Designing a minibinder for a DUF2505 domain-containing protein

The starting design is an 86-residue minibinder that lays its first helix across a largely hydrophobic surface of its target, a DUF2505 domain-containing protein from Actinomycetes. A loop and a second helix add contacts at the edge. All structures and binding changes here are computed predictions, not observations.

Target sequence: MANHADIDVTLDNSPAKVHQALASNEYWTYLAENLSDPAGEVVSFDASGDNVEVELNQKMPTDALPDAVKSMVKSDLTVNRRITWGPLSGDAASATVNAEVKGFPVSFTGTQDLTASGEGAALATGVDVVVNVPMMGAMLEPKVAEAVKAIFEREAKLLDEYAGRN

Starting binder sequence: DEEEEEESDEEEIRRLKKKIQELAYSLIFLFFAGWEIRQVMKELDPDSEEEYRRINEEFQKEIDKLIREIEKLERRLRRVKRRMQQ

The predicted pose of the binder on its target:
């Protein structure tokens, strides 16, 4: 089952400006507040070592679920995301991204690569999404790829907007 | 005989419950994926809105299919449970 997405986004800001945003707690707070309504939260942020380590929570809007499935969700579902950005070297940096939803059979594993592109930057994302529903996997594959692309494109836009303000 | 055993009512109930749960997770996933698409649509310029509107409509169609399949399996489950009680 191939639940893989490749997302390539061009950013107006240089790799240095983008990485500066990624290395700041303020950026991740900005991102968490804009990922969902109600706002998500930065669980932890640590840029004291060579890497930037970030953990975020994003809440899913369970009250709006169809009645057919609402009884199966006993509590709020939270997407927990863990991101590790490496240092900027030669106008390039790389990250690992992982996400899981407690009590729900979905997880995400992937990488992001930041590189120079003209006066700006390129952000390339490769993500594998595991949805443990084998019978529906093939029907879900194109929808998963579309949703993942939309999510990462939006996040890249938010990152670029933040980096441009500073 | 064939290499497949006949399923008992208790085994069928277990299988149906598991299948309903799997479809419910798919439905929840598609619901949230569609919700993310709609958030992106709010922030896109008008020239891009048509593409994402089409994608959102496809998500709605798949959600409706899953709702119908879950309801079908729930009806089957109730029938098997009633048969077991007789």
């Amino acid at each position: 089952m191939a639940n893989h997405a490749d997302i390539d986004v061009t950013l107006d800001n240089s790799p240095a400006k983008v990485h500066q945003a990624l290395a700041s707690n303020e950026y991740w707070t900005y991102l968490a507040e804009n990922l969902s309504d109600p706002a998500g939260e930065v669980v932890s942020f640590d840029a004291s070592g060579d890497n930037v380590e970030v953990e975020l929570n994003q809440k899913m809007p369970t009250d709006a679920l169809p009645d057919a499935v609402k009884s199966m969700v006993k509590s709020d579902l939270t997407v927990n995301r863990r991101i590790t950005w490496g240092p900027l070297s030669g106008d390039a940096a790389s990250a690992t991204v992982n996400a899981e939803v407690k009590g729900f059979p979905v997880s995400f594993t992937g990488t992001q690569d930041l590189t120079a592109s003209g006066e700006g930057a390129a952000l390339a994302t490769g993500v594998d999404v595991v949805v443990n529903v084998p019978m529906m996997g093939a029907m879900l594959e194109p929808k998963v790829a579309e949703a993942v692309k939309a999510i990462f494109e939006r996040e890249a836009k938010l990152l670029d907007e933040y980096a441009g303000r500073n | 005989d064939e290499e497949e055993e006949e399923e008992s009512d208790e085994e069928e109930i277990r299988r149906l419950k598991k299948k309903i749960q799997e479809l419910a997770y798919s439905l929840i996933f598609l619901f949230f994926a569609g919700w993310e698409i709609r958030q992106v649509m709010k922030e896109l310029d008008p020239d891009s809105e048509e593409e994402y509107r089409r994608i959102n409509e496809e998500f709605q169609k798949e959600i409706d299919k899953l709702i119908r399949e879950i309801e079908k399996l729930e009806r089957r489950l109730r029938r098997v449970k009633r048969r077991m009680q007789q």

Binder positions 24 to 32 sit among target residues including M60, L65, V69, M72, F104 and L140. Further along, binder I37, V40, E43 and Y52 follow the target helix carrying A147, A150, E153 and R154. Each round alters the best design so far, and substitutions always refer to the binder.

Round 1 combines E22→K, F29→W and E58→I. F29 packs on target F104, V106 and V144, while E22 and E58 graze target V133 and K143. With these substitutions, predicted affinity decreases, and no reliable pose emerges. Tryptophan may be too large for the pocket around position 29, though its effect is not isolated.

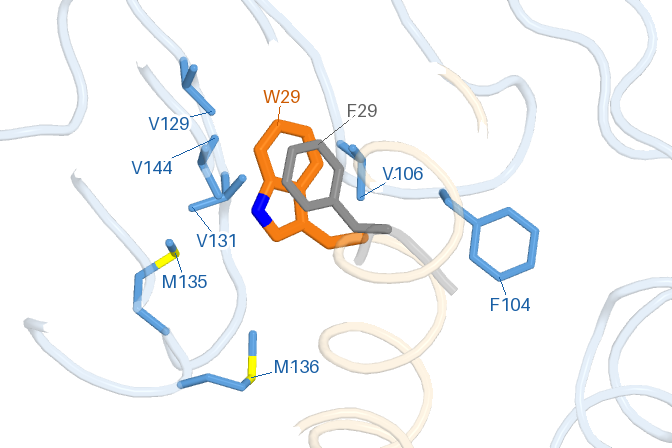
F29→W near target F104, V106 and V144, with the old side chain gray, the new one orange and target residues blue. These views use one predicted model apiece and draw its polar contacts as dashes; the text follows the consensus of the predictions, so the two can differ.

Round 2 tries Y25→L, S26→G and F31→H. Y25 rests on target F104, P105 and V133, S26 brushes V133, M136 and L140, and F31 lies against A64, L65 and P66. The variant shows essentially unchanged predicted binding. L25 keeps target F104 and V133, G26 stays near M136 and L140, and H31 keeps A64 and L65, so much of the packing appears to survive.

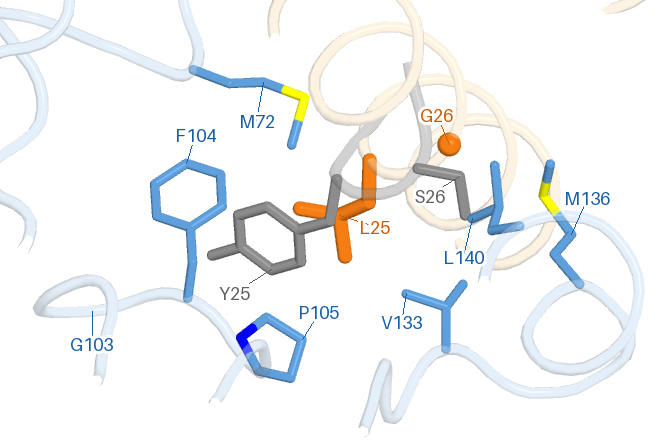
Y25→L and S26→G near target F104, V133, M136 and L140.

Round 3 pairs E22→S, beside target V133, with F59→D, which removes a ring resting on target K143. Per the model, affinity probably changes little. S22 skims target V133, P134 and M135, and D59 forms a salt bridge with K143. Hydrogen bonds to target Q58 and E153 disappear elsewhere, perhaps offsetting any gain.

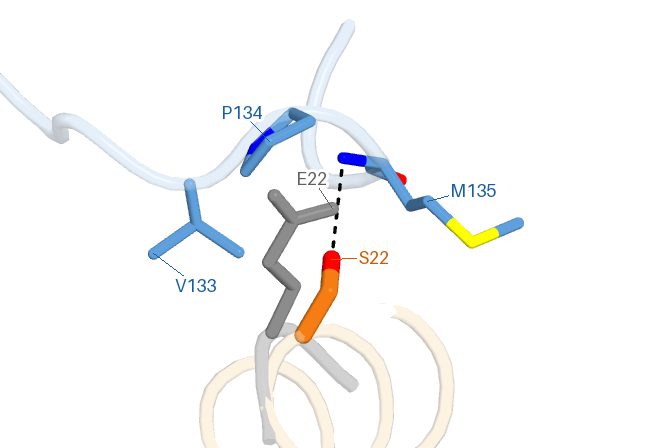
E22→S near target V133, P134 and M135.

Round 4 makes E22→Q, L23→F and A24→E. E22 lies near target V133, L23 has no steady partner, and A24 nestles against target V69 and M72. Next to the best design so far, this variant is predicted to bind worse, and its placement is uncertain. Pressing a charge against those hydrophobic residues is a plausible cause.

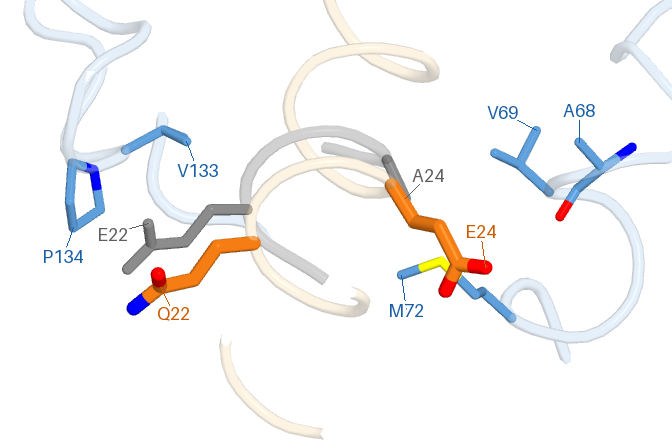
A24→E and E22→Q near target V69, M72 and V133.

Round 5 brings A33→G, V40→I and F59→L. A33 just reaches target A147, V40 meets A150 and R154, and F59 leans on K143. If these substitutions are made, the binder is expected to bind about equally well. G33 and I40 now reach target I151, and L59 shifts to A147, apparently exchanging contacts for similar ones.

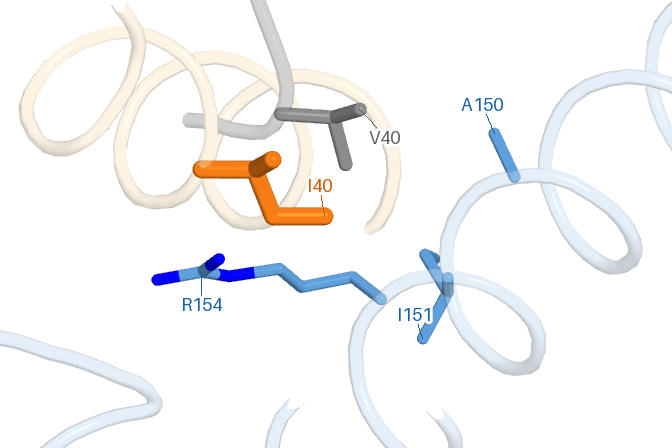
V40→I near target A150, I151 and R154.

Round 6 tests S26→G, F29→T and K42→R. S26 sits lightly by target V133, M136 and L140, F29 presses on F104, V106 and V144, and K42 has no lasting contact. Predicted affinity increases sharply, and all three substitutions carry forward. T29 only brushes its pocket and R42 finds no partner, but binder F32 gains target L77 and binder I37 gains E146. A smaller residue at 29 may let the helix settle better. That would fit round 1, and G26 brought no gain in round 2, but no variant tests T29 alone.

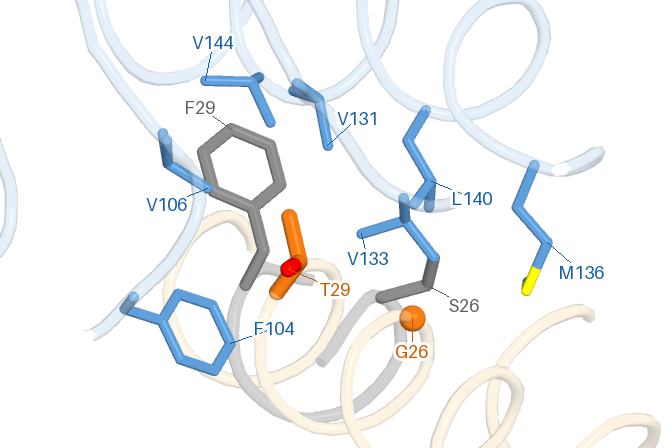
F29→T and S26→G near target F104, V106, V131 and L140.

Round 7 introduces A33→R and Y52→F. A33 lies close to target K143, V144 and A147, and Y52 hydrogen-bonds to target E153. The variant shows far poorer predicted binding, with no dependable pose. Arginine probably crowds a tight spot where alanine and glycine fit, while phenylalanine lacks the hydroxyl that bonds to E153.

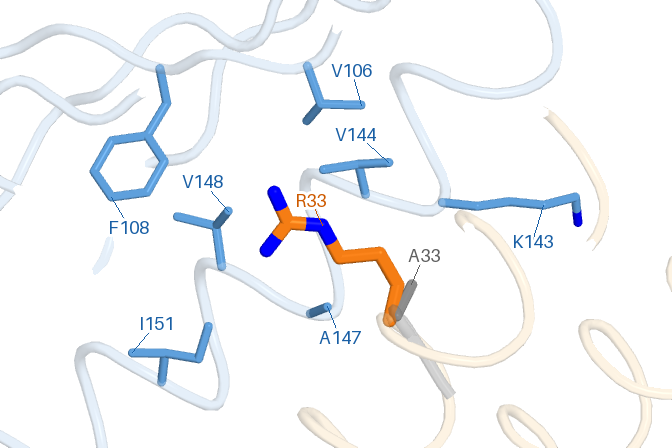
A33→R laid onto the earlier design's pose, near target K143, V144 and A147.

Round 8 combines L30→A, F32→W and F59→W. L30 packs on target L140 and K143, F32 on M60, P61, T62, L65 and L77, and F59 on K143. Per the model, the combination probably lowers affinity. A30 hardly reaches L140, W32 keeps M60 but turns toward A147 and I151, and W59 stays on K143. Lost packing at 30 and 32 is the likely cost.

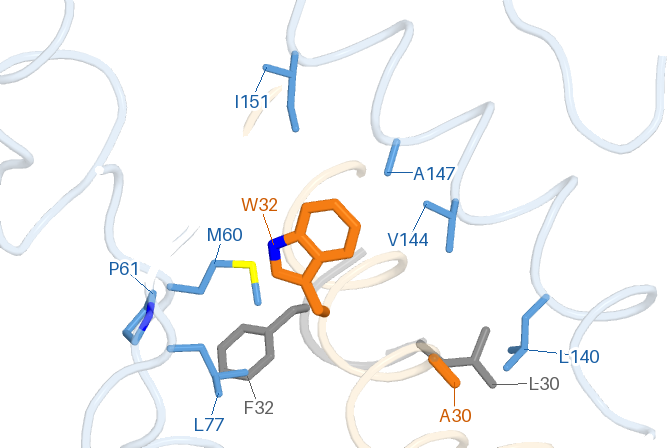
F32→W and L30→A near target M60, L140, A147 and I151.

Round 9 alters the binder's loop with E43→D and P46→I. E43 forms a salt bridge with target R154, while P46 makes no stable contact. The variant is predicted to bind better than the best design so far, and both substitutions stay. D43 keeps the bridge and I46 remains free of the target. Binder R54 gains a salt bridge to target E146, although binder E58 also approaches that like charge. The contacts do not clearly explain the gain.

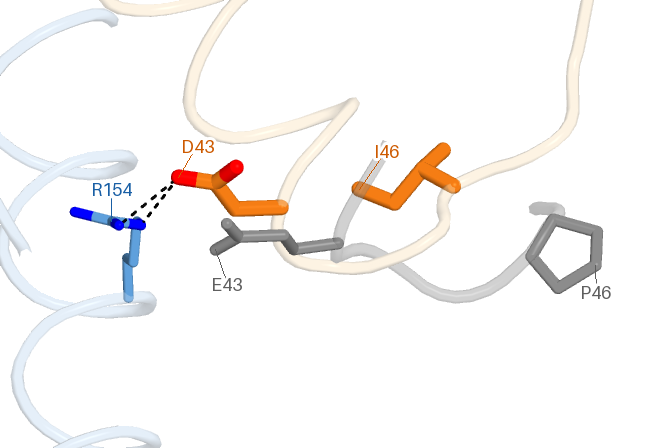
E43→D and P46→I, with target R154.

Round 10 makes L30→F and F31→R. L30 contacts target L140 and K143, and F31 covers A64, L65 and P66. With this pair, the binder is expected to bind far worse, and the model cannot place it with confidence. A ring may be too bulky at 30, and arginine brings charge to a nonpolar patch.

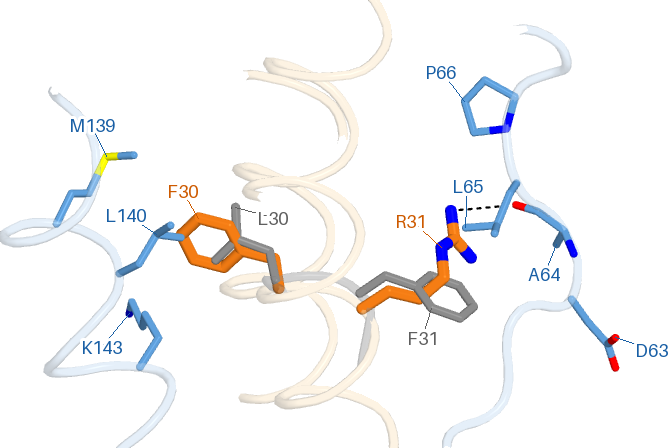
F31→R and L30→F near target L65, P66, L140 and K143.

Round 11 joins L30→F to F32→L and E36→D. L30 rests on target L140 and K143, F32 sits among M60, L65 and L77, and E36 touches I151. Predicted affinity falls steeply, again without a trustworthy pose. F30 is the shared suspect from round 10, but the shorter side chains at 32 and 36 could also forfeit packing.

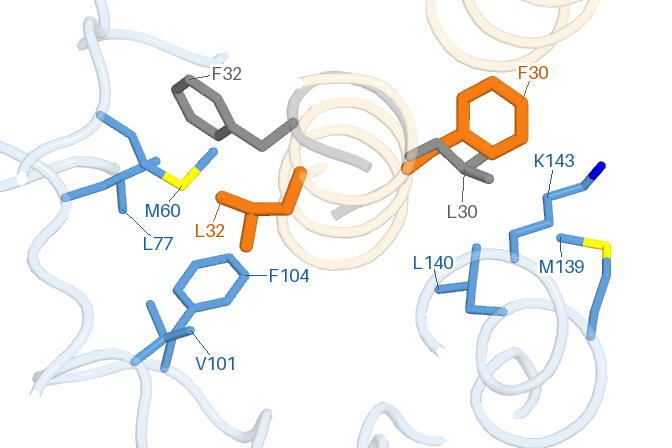
F32→L and L30→F near target M60, L77, L140 and K143.

Round 12 tries K19→I, E22→S and S48→H. E22 packs on target P134, while K19 and S48 lack steady partners. The variant shows better predicted binding, and all three substitutions are retained. I19 packs on target M135, S22 skirts the loop from V133 to M136, and H48 hydrogen-bonds to E153. Binder T29 also settles onto target V131. The new contacts at 19 and 48 probably help, since S22 came with no gain in round 3.

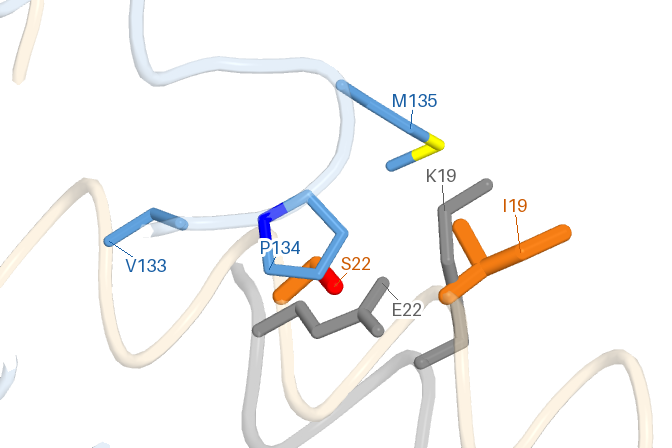
E22→S and K19→I near target V133, P134 and M135.

Round 13 pairs A24→W with F31→Q. A24 tucks against target V69 and M72, and F31 against M60, A64 and L65. Per the model, affinity probably drops a great deal. W24 adds target A68, while Q31 trades M60 and A64 for P66. Neighboring binder residues Y25, L27 and I28 lose contacts, suggesting that tryptophan displaces the helix, though losing the ring at 31 may also matter.

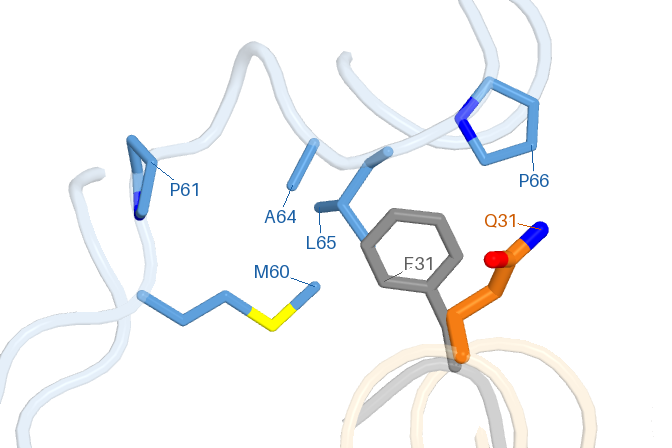
F31→Q near target M60, A64, L65 and P66.

Round 14 tests Q39→N and F59→Y. Q39 packs on target S36 and hydrogen-bonds to the backbone of D37, while F59 rests on K143. Against the best design so far, predicted binding is about equal. N39 keeps its contacts and adds a backbone hydrogen bond to target R154, and Y59 bonds to E146 and the backbone of K143. Losses elsewhere, including binder E36's bond to target Q58, may cancel these additions.

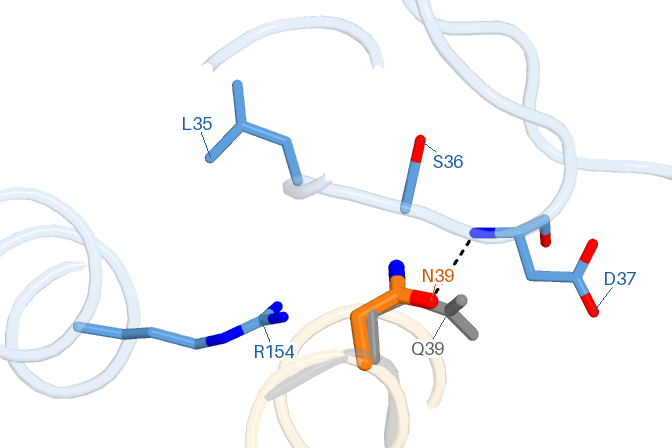
Q39→N near target S36, D37 and R154.

Round 15 makes Y25→L, F31→H and D47→M. Y25 contacts target M72, F104 and V133, F31 contacts M60, A64 and L65, and D47 forms a salt bridge with K157. With these substitutions, the binder is expected to bind about as well. L25 and H31 keep the same partners, while M47 loses the bridge, which suggests that this peripheral pairing contributes little.

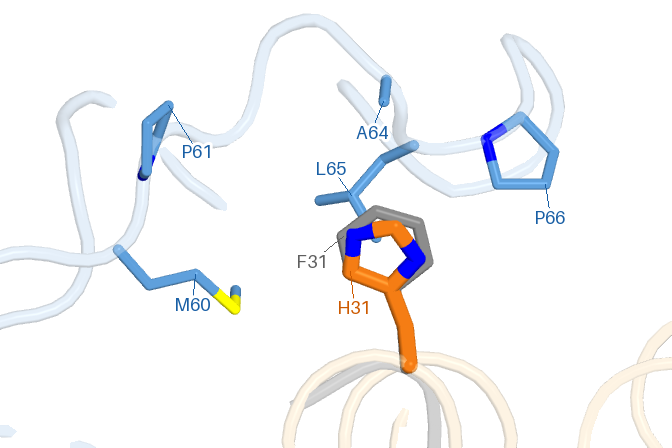
F31→H near target M60, A64 and L65.

The best design overall comes from round 12 and carries K19→I, E22→S, S26→G, F29→T, K42→R, E43→D, P46→I and S48→H. It is predicted to bind far better than the start, and its interface is modelled with confidence.

Final binder sequence: DEEEEEESDEEEIRRLKKIIQSLAYGLITLFFAGWEIRQVMRDLDIDHEEEYRRINEEFQKEIDKLIREIEKLERRLRRVKRRMQQ

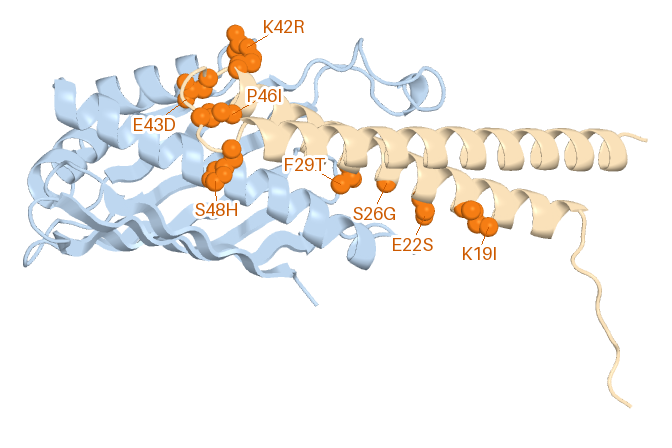
The final complex, with the target pale blue, the binder pale orange and side chains that differ from the start as orange spheres.

The predictions favor a closely fitted, mostly hydrophobic first helix, though grouped substitutions leave individual preferences uncertain. Binder positions 24, 26, 29 and 33 suit small side chains, with threonine at 29 against target V106, V131 and L140. Leucine suits 30, and phenylalanine suits 32 beside target M60. Position 31 accepts phenylalanine or histidine, and 25 tyrosine or leucine. Binder L27, I28, W35 and I37 supply further packing but were never varied.

At the edges, the favored design has isoleucine at 19 for target M135, an acid at 43 for R154, and hydrogen-bonding side chains at 48 and 52 for E153. Position 59 tolerates varied chemistry. The predictions argue against bulk or charge at 24 and 33, tryptophan at 29, resizing 30 or 32, and arginine or glutamine at 31.